# Reshaping an antibody against NapD

The target is the bacterial chaperone NapD: MPIGGFVINIDPTSKEKVLQELEKLEGVEIYGSDSKGNIVAVIDSETSEEMESSVEKISAINGVLTVGLTYLHAEDEVEKI

The starting binder is an antibody Fv: VH: QVQLQQSRAELARPGASVKMSCKASGYTFTKIGMQWVKQRPGQALEWIGYIDPKDGSTKNNQKFKDKATLTADKSSSTAYMQLSSLTSDDSAVYYCARYLPPLDYWGQGTTLTVSS VL: DIVLTQSPAILSVTPGDSVSLSCRASQSISGNLHWYQQRSHESPRLLITYASILMSGIPSRFSGNGSGTDFTLNINSVETEDFGMYFCQQSYSLSLTFGGGTKLEIK

Numbering is sequential along each chain. Binder residues are marked heavy or light, and all others belong to the target.

The site spans NapD's strands and neighbouring loops. Heavy CDR-H3 rests on Ile3, Tyr31, Val42 and Tyr71, while light CDR-L2 pairs backbone to backbone with Tyr31 and Ser33. Every structure and outcome here is computed, not measured. Each trial mutates the incumbent, the best design so far.

## Trial 1

Does combining heavy p.Lys54His with light p.Ser52Ile and p.Leu94Ile enhance affinity? No, predicted affinity falls. In the incumbent, heavy Lys54 lies against Glu75, light Ser52 hydrogen-bonds to Asp34, and light Leu94 touches Ile81. Isoleucine cannot replace the serine hydroxyl, but the variant has no reliable pose to confirm a cause.

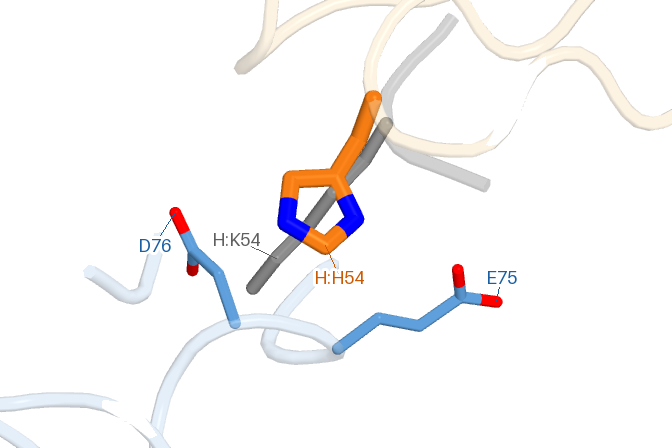
Heavy p.Lys54His near Glu75 and Asp76, with the old side chain gray, the new one orange and target residues blue. Throughout, dashed lines are the polar contacts of just the one model drawn; some don't hold up in repeat predictions, and the text doesn't count them.

## Trial 2

How do heavy p.Leu103Phe and light p.Asn32Ala and p.Leu94Arg affect the bound state? It is predicted to be destabilised, with its geometry uncertain. Only light Leu94 has a steady contact to lose, on Ile81. Charged arginine may suit that greasy neighbour poorly.

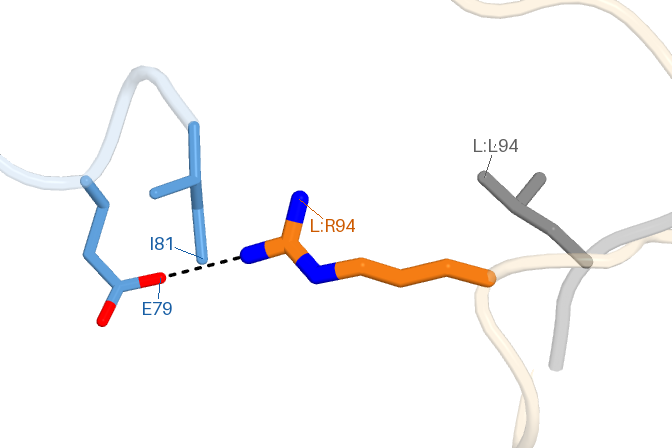
Light p.Leu94Arg near Glu79 and Ile81.

## Trial 3

With heavy p.Asp104Trp, does the binder become less sticky? Yes, the model expects so. Heavy Asp104, in CDR-H3, only grazes Tyr31, and the variant cannot be placed with confidence. So slight a contact does not explain the decline.

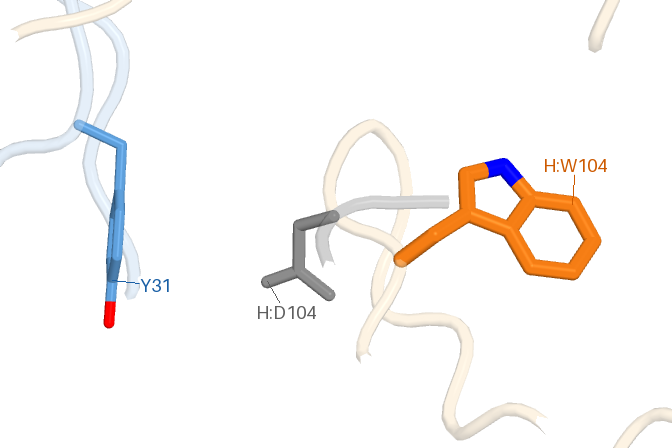
Heavy p.Asp104Trp beside Tyr31.

## Trial 4

Does heavy p.Lys59Arg enhance affinity over the incumbent? No, predicted affinity is comparable, and the incumbent stays. In CDR-H2, the lysine brushes Ile81 and the arginine finds no lasting partner. Keeping the charge at this peripheral position seems to change little.

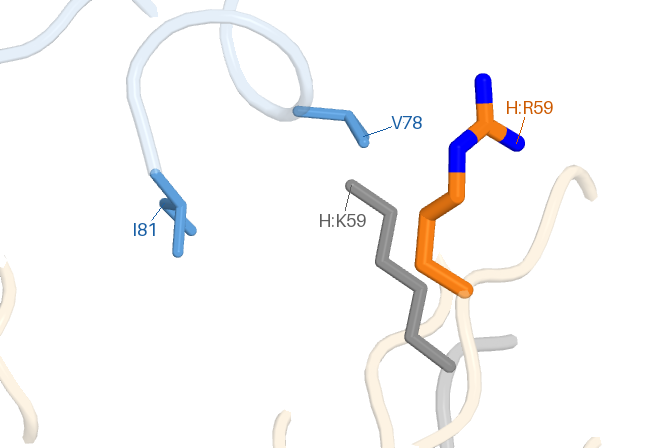
Heavy p.Lys59Arg near Val78 and Ile81.

## Trial 5

What do heavy p.Asp52Arg and p.Leu100Pro, with light p.Leu94Gly, do to the bound state? The prediction is a less stable complex, with no clear pose. Heavy Asp52 normally hydrogen-bonds to His73, heavy Leu100 nestles against Ile3, Val42 and Tyr71, and light Leu94 meets Ile81. Reversing a charge or removing either leucine could be responsible.

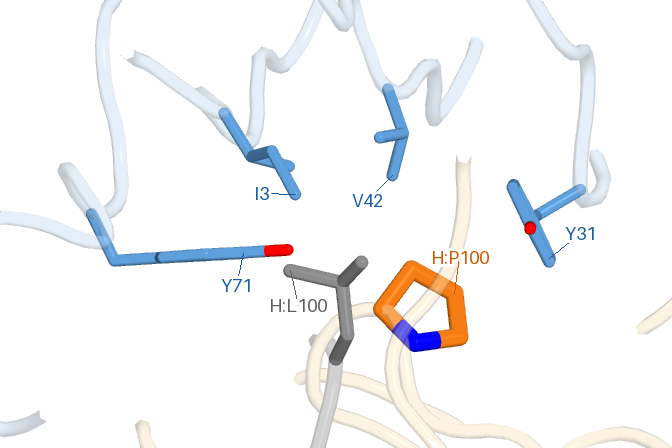
Heavy p.Leu100Pro among Ile3, Tyr31, Val42 and Tyr71.

## Trial 6

Does heavy p.Tyr50Glu make the binder less sticky? No, it is predicted to be stickier and becomes the incumbent. The CDR-H2 tyrosine leans on Ile81, whereas the glutamate makes no steady target contact. The contacts leave this gain unexplained.

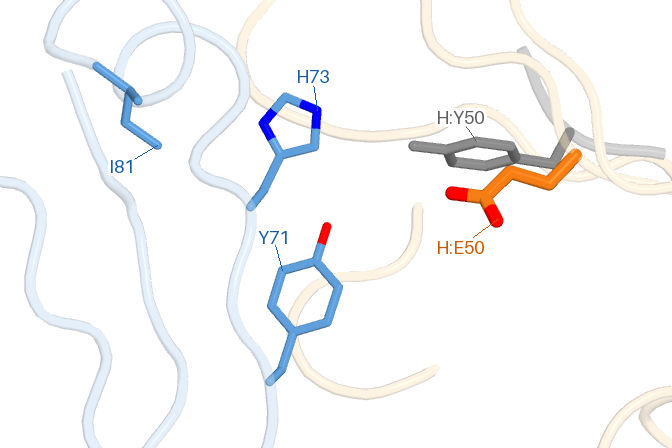
Heavy p.Tyr50Glu near Tyr71, His73 and Ile81.

## Trial 7

Do heavy p.Asp52Arg, p.Lys54Arg and p.Leu100Ala enhance affinity? No, predicted affinity drops sharply, and no dependable pose emerges. The original residues meet His73, Glu75 and the hydrophobic patch around Ile3, respectively. Alanine is probably too short to cover that patch, though the arginines may also contribute.

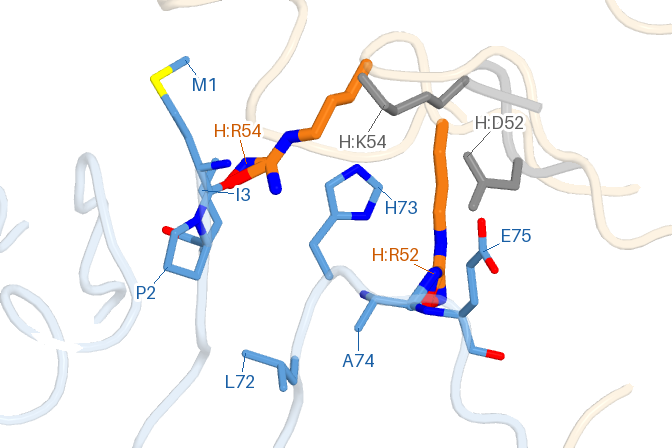
Heavy p.Asp52Arg and p.Lys54Arg near His73, Ala74 and Glu75.

## Trial 8

How does light p.Leu54Trp affect the bound state? It is strongly destabilised in the model, which settles on no pose. Light Leu54 pairs with Ser33 through its backbone, as tryptophan could in principle. The larger side chain may instead disturb the CDR-L2 shape that pairing requires.

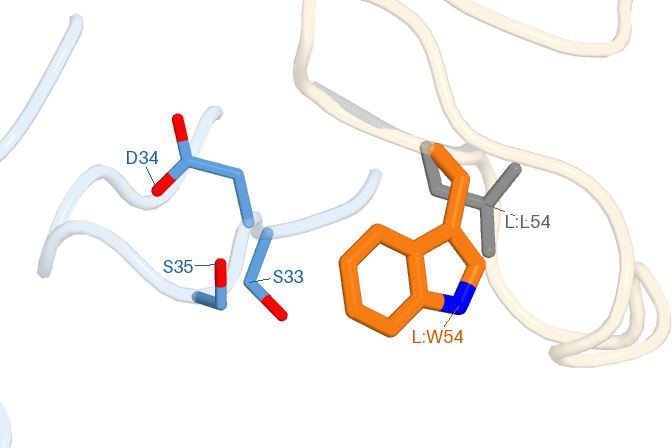
Light p.Leu54Trp near Ser33, Asp34 and Ser35.

## Trial 9

With heavy p.Asp52Ile and light p.Ile53Thr and p.Leu54Arg, is the binder less sticky? Yes, much less by prediction, and its placement is uncertain. Light Ile53 normally covers Val7, Gly32, Ser33, Asn38 and Val40, which smaller, polar threonine may do poorly. The heavy Asp52 bond to His73 and the light Leu54 pairing with Ser33 are also at stake.

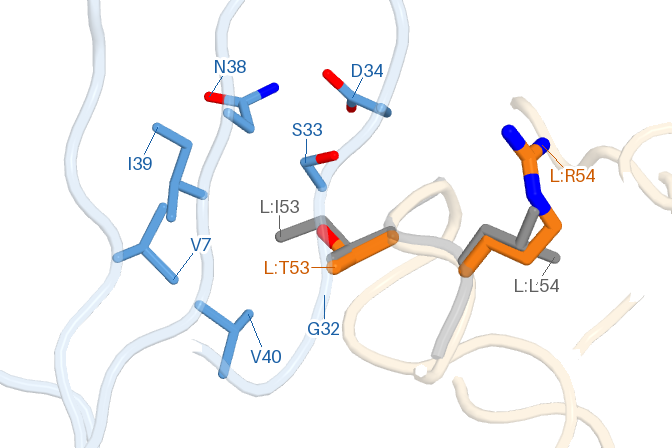
Light p.Ile53Thr and p.Leu54Arg, overlaid on the earlier pose, near Val7, Ser33 and Val40.

## Trial 10

Do heavy p.Lys54Ala and p.Pro101Ala, with light p.Ile53Thr, enhance affinity? No, computed affinity is greatly diminished, with no trustworthy pose. All these mutations shrink contacting side chains: heavy Lys54 on Glu75, heavy Pro101 on Tyr31 and Val40, and light Ile53 across the strands. Lost packing is a plausible shared cause.

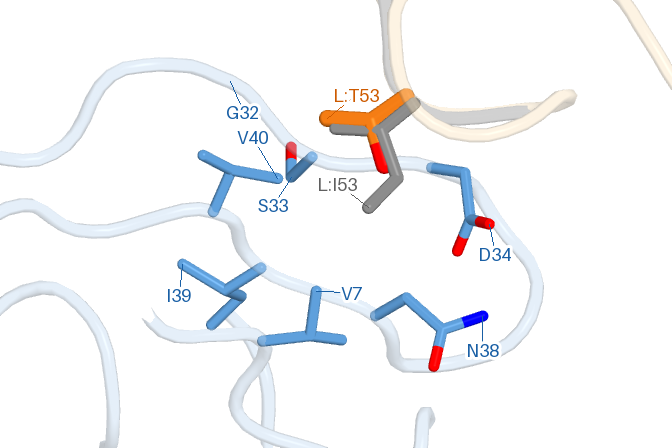
Light p.Ile53Thr, overlaid on the earlier pose, near Val7, Asn38 and Val40.

## Trial 11

How does the bound state respond to heavy p.Pro101Phe and p.Asp104Phe with light p.Ser52Asn? It is predicted to weaken, and its geometry is unresolved. Heavy Pro101 and Asp104 both adjoin Tyr31, where a pair of phenyl rings might crowd CDR-H3. Longer asparagine might also miss the bond light Ser52 makes to Asp34.

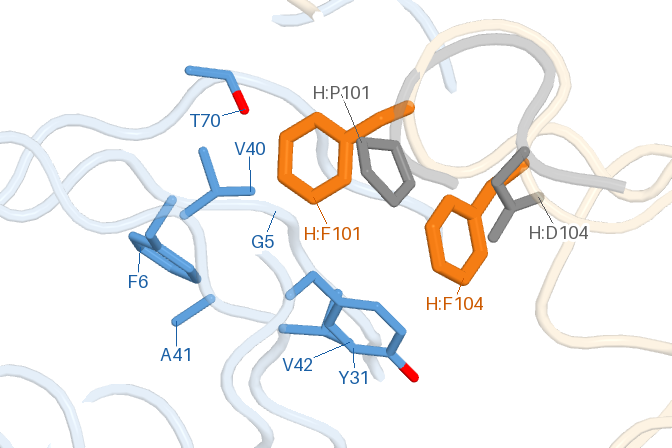
Heavy p.Pro101Phe and p.Asp104Phe near Tyr31, Val40 and Val42.

## Trial 12

Do heavy p.Tyr99Arg and light p.Ser56Leu and p.Ser91Pro make the binder less sticky? No, it is modelled as stickier and becomes the incumbent.

Heavy Arg99 keeps the tyrosine's packing on Tyr71, adding a salt bridge to Glu79 and a hydrogen bond to the Glu77 backbone. In CDR-L3, light Pro91 packs and pairs backbones with Glu79, where serine had no steady contact. Light Leu56 loses the hydroxyl's bond to Tyr31 but keeps the backbone pairing. Together, they may help by securing NapD's acidic tail.

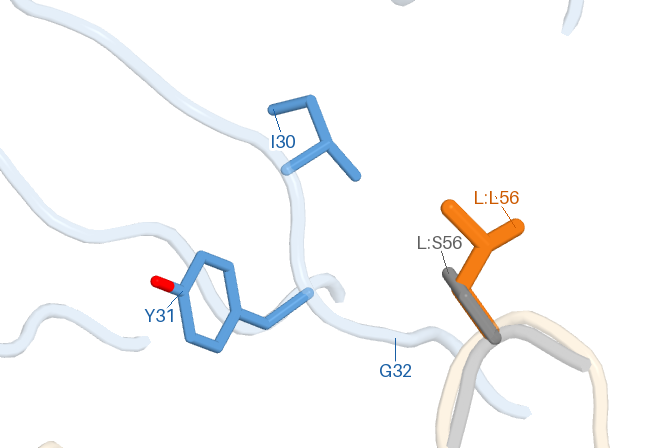
Light p.Ser56Leu beside Ile30, Tyr31 and Gly32.

## Trial 13

Do light p.His34Lys, p.Tyr50Met and p.Pro91Ala enhance affinity? No, predicted affinity is diminished. All the original residues hydrogen-bond to Glu79, and light Tyr50 also engages Val7, Thr70 and Ile81. Afterwards, the lysine has no steady partner, the methionine skims Val7 and the alanine skims Val78. New CDR-H3 packing on the strands apparently cannot offset releasing the tail.

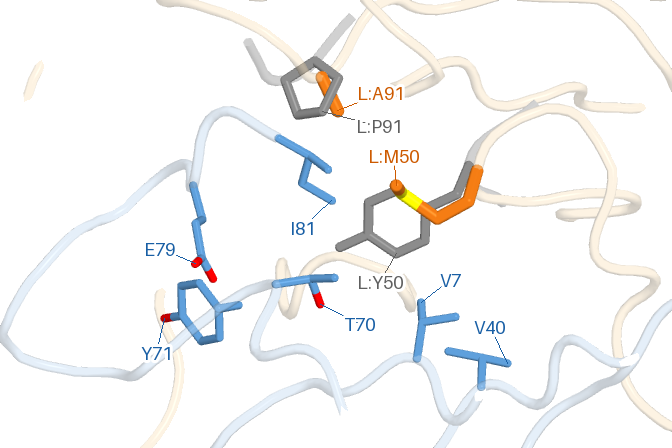
Light p.Tyr50Met and p.Pro91Ala near Val7, Thr70, Glu79 and Ile81.

## Trial 14

What does the reversion heavy p.Arg99Tyr do to the bound state? Its predicted stability is about the same, so the incumbent stays. Contacts from this position to Tyr71, Glu77 and Glu79 vanish, but the pose shifts and heavy Pro102 settles on Tyr31 and Val40. The salt bridge therefore seems dispensable, and arginine alone is unlikely to explain trial 12.

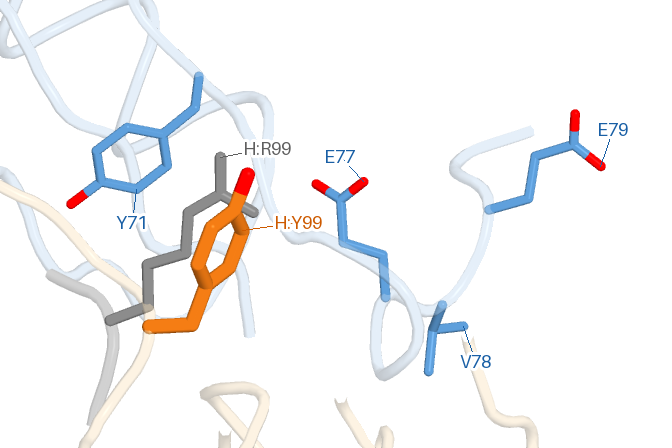
Heavy p.Arg99Tyr near Tyr71, Glu77 and Glu79.

## Trial 15

With heavy p.Arg99Pro and light p.Tyr50Leu and p.Tyr92Phe, is the binder less sticky? Yes, according to the prediction, which yields no firm pose. Light Tyr92 only brushes Val78 and Glu79, so the likelier causes are proline constraining CDR-H3 or leucine replacing the ring that spans Val7, Thr70 and the tail.

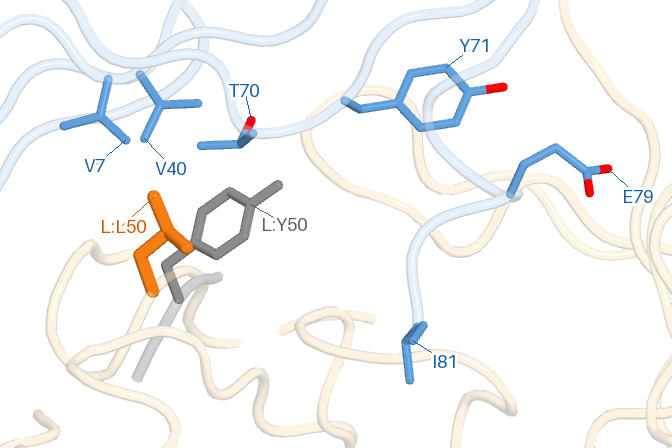
Light p.Tyr50Leu near Val7, Thr70, Glu79 and Ile81.

## Trial 16

Does heavy p.Arg99Asp enhance affinity? No, predicted affinity falls steeply, and the pose becomes uncertain. Aspartate puts negative charge where arginine meets Glu77 and Glu79. Since neutral tyrosine is tolerated, repulsion is a better explanation than the missing salt bridge.

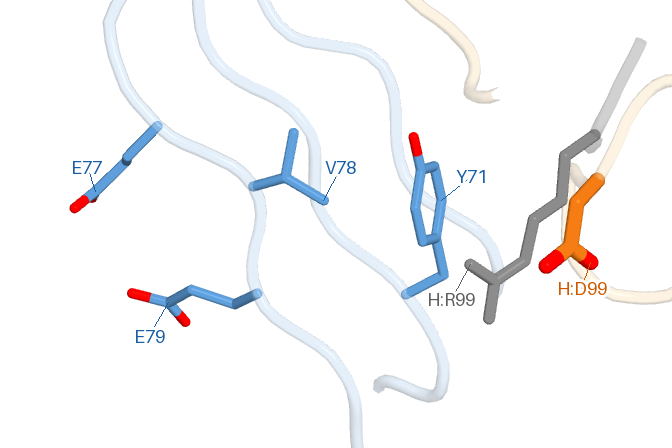
Heavy p.Arg99Asp near Tyr71, Glu77 and Glu79.

## Trial 17

How do light p.Asn32Phe, p.His34Tyr and p.Tyr50Asn affect the bound state? It is predicted to be severely destabilised, with no convincing pose. In the incumbent's CDR-L1, light Asn32 bonds to the Ile81 backbone and light His34 to Glu79. Bulkier replacements, together with losing the light Tyr50 ring, may dismantle the tail's resting place.

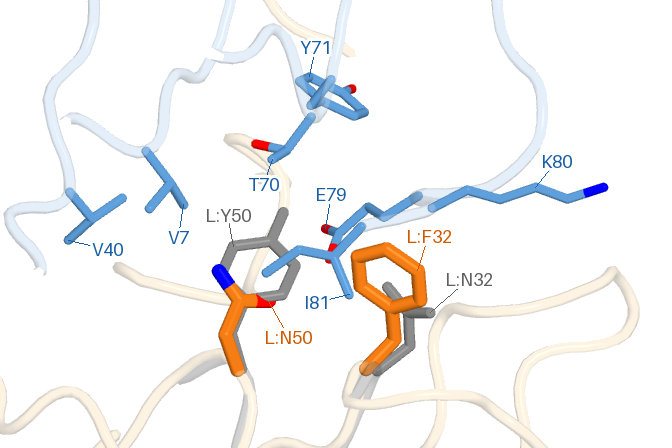
Light p.Tyr50Asn and p.Asn32Phe, overlaid on the earlier pose, near Glu79, Lys80 and Ile81.

## Trial 18

Do heavy p.Pro102Gly and p.Asp104Tyr, with light p.Tyr50Phe, make the binder less sticky? No, it is predicted to be far stickier and becomes the incumbent.

Proline barely reaches Glu79, whereas heavy Gly102 hydrogen-bonds to it through the backbone, plausibly using the amide hydrogen proline lacks. Heavy Tyr104 packs on Tyr31, as the aspartate does by this stage. Light Phe50 gives up hydrogen bonds to Thr70 and Glu79 but retains the ring's packing and adds Lys80. Heavy Leu100 also reaches Gly4 and Gly5, while heavy Arg98 loses its bond to Tyr31. No mutation can be credited individually.

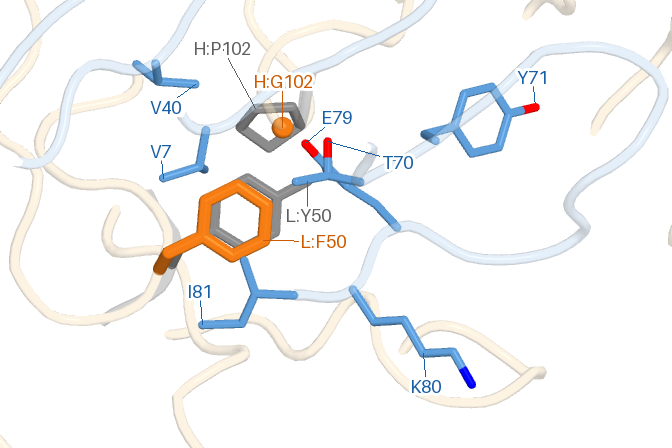
Light p.Tyr50Phe and heavy p.Pro102Gly near Val7, Thr70, Glu79 and Lys80.

## What the predictions favor

The best design carries the mutations of trials 6, 12 and 18. It has a confidently modelled interface and far outperforms the start in prediction: VH: QVQLQQSRAELARPGASVKMSCKASGYTFTKIGMQWVKQRPGQALEWIGEIDPKDGSTKNNQKFKDKATLTADKSSSTAYMQLSSLTSDDSAVYYCARRLPGLYYWGQGTTLTVSS VL: DIVLTQSPAILSVTPGDSVSLSCRASQSISGNLHWYQQRSHESPRLLITFASILMLGIPSRFSGNGSGTDFTLNINSVETEDFGMYFCQQPYSLSLTFGGGTKLEIK

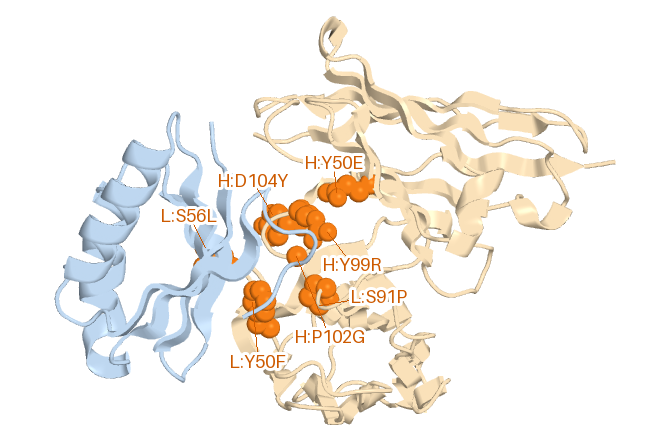
The final complex, with the target pale blue, the binder pale orange and side chains that differ from the start as orange spheres.

On NapD's strands, the predictions favor hydrophobic cover: heavy Leu100 over Ile3, Val42 and Tyr71, light Ile53 over Val7 and Val40, and heavy Pro101, Tyr104 and Tyr105 around Tyr31. Light Leu54 and Leu56 supply backbone pairing with Ser33 and Tyr31. At the rim, polar partners link heavy Lys31 to Asp44, heavy Asp52 to His73 and light Ser52 to Asp34.

For the tail, they favor an aromatic ring at light 50, with no apparent need for its hydroxyl, and hydrogen bonds to Glu79 from light His34 and the backbones of light Pro91 and heavy Gly102. Heavy 99 accepts arginine or tyrosine.

They disfavor aspartate at heavy 99 and tryptophan at light 54 or heavy 104, each tested alone. Shrinking heavy Leu100 or light Ile53, or removing the ring at light 50, also looks unwise, although that evidence comes only from combined mutations.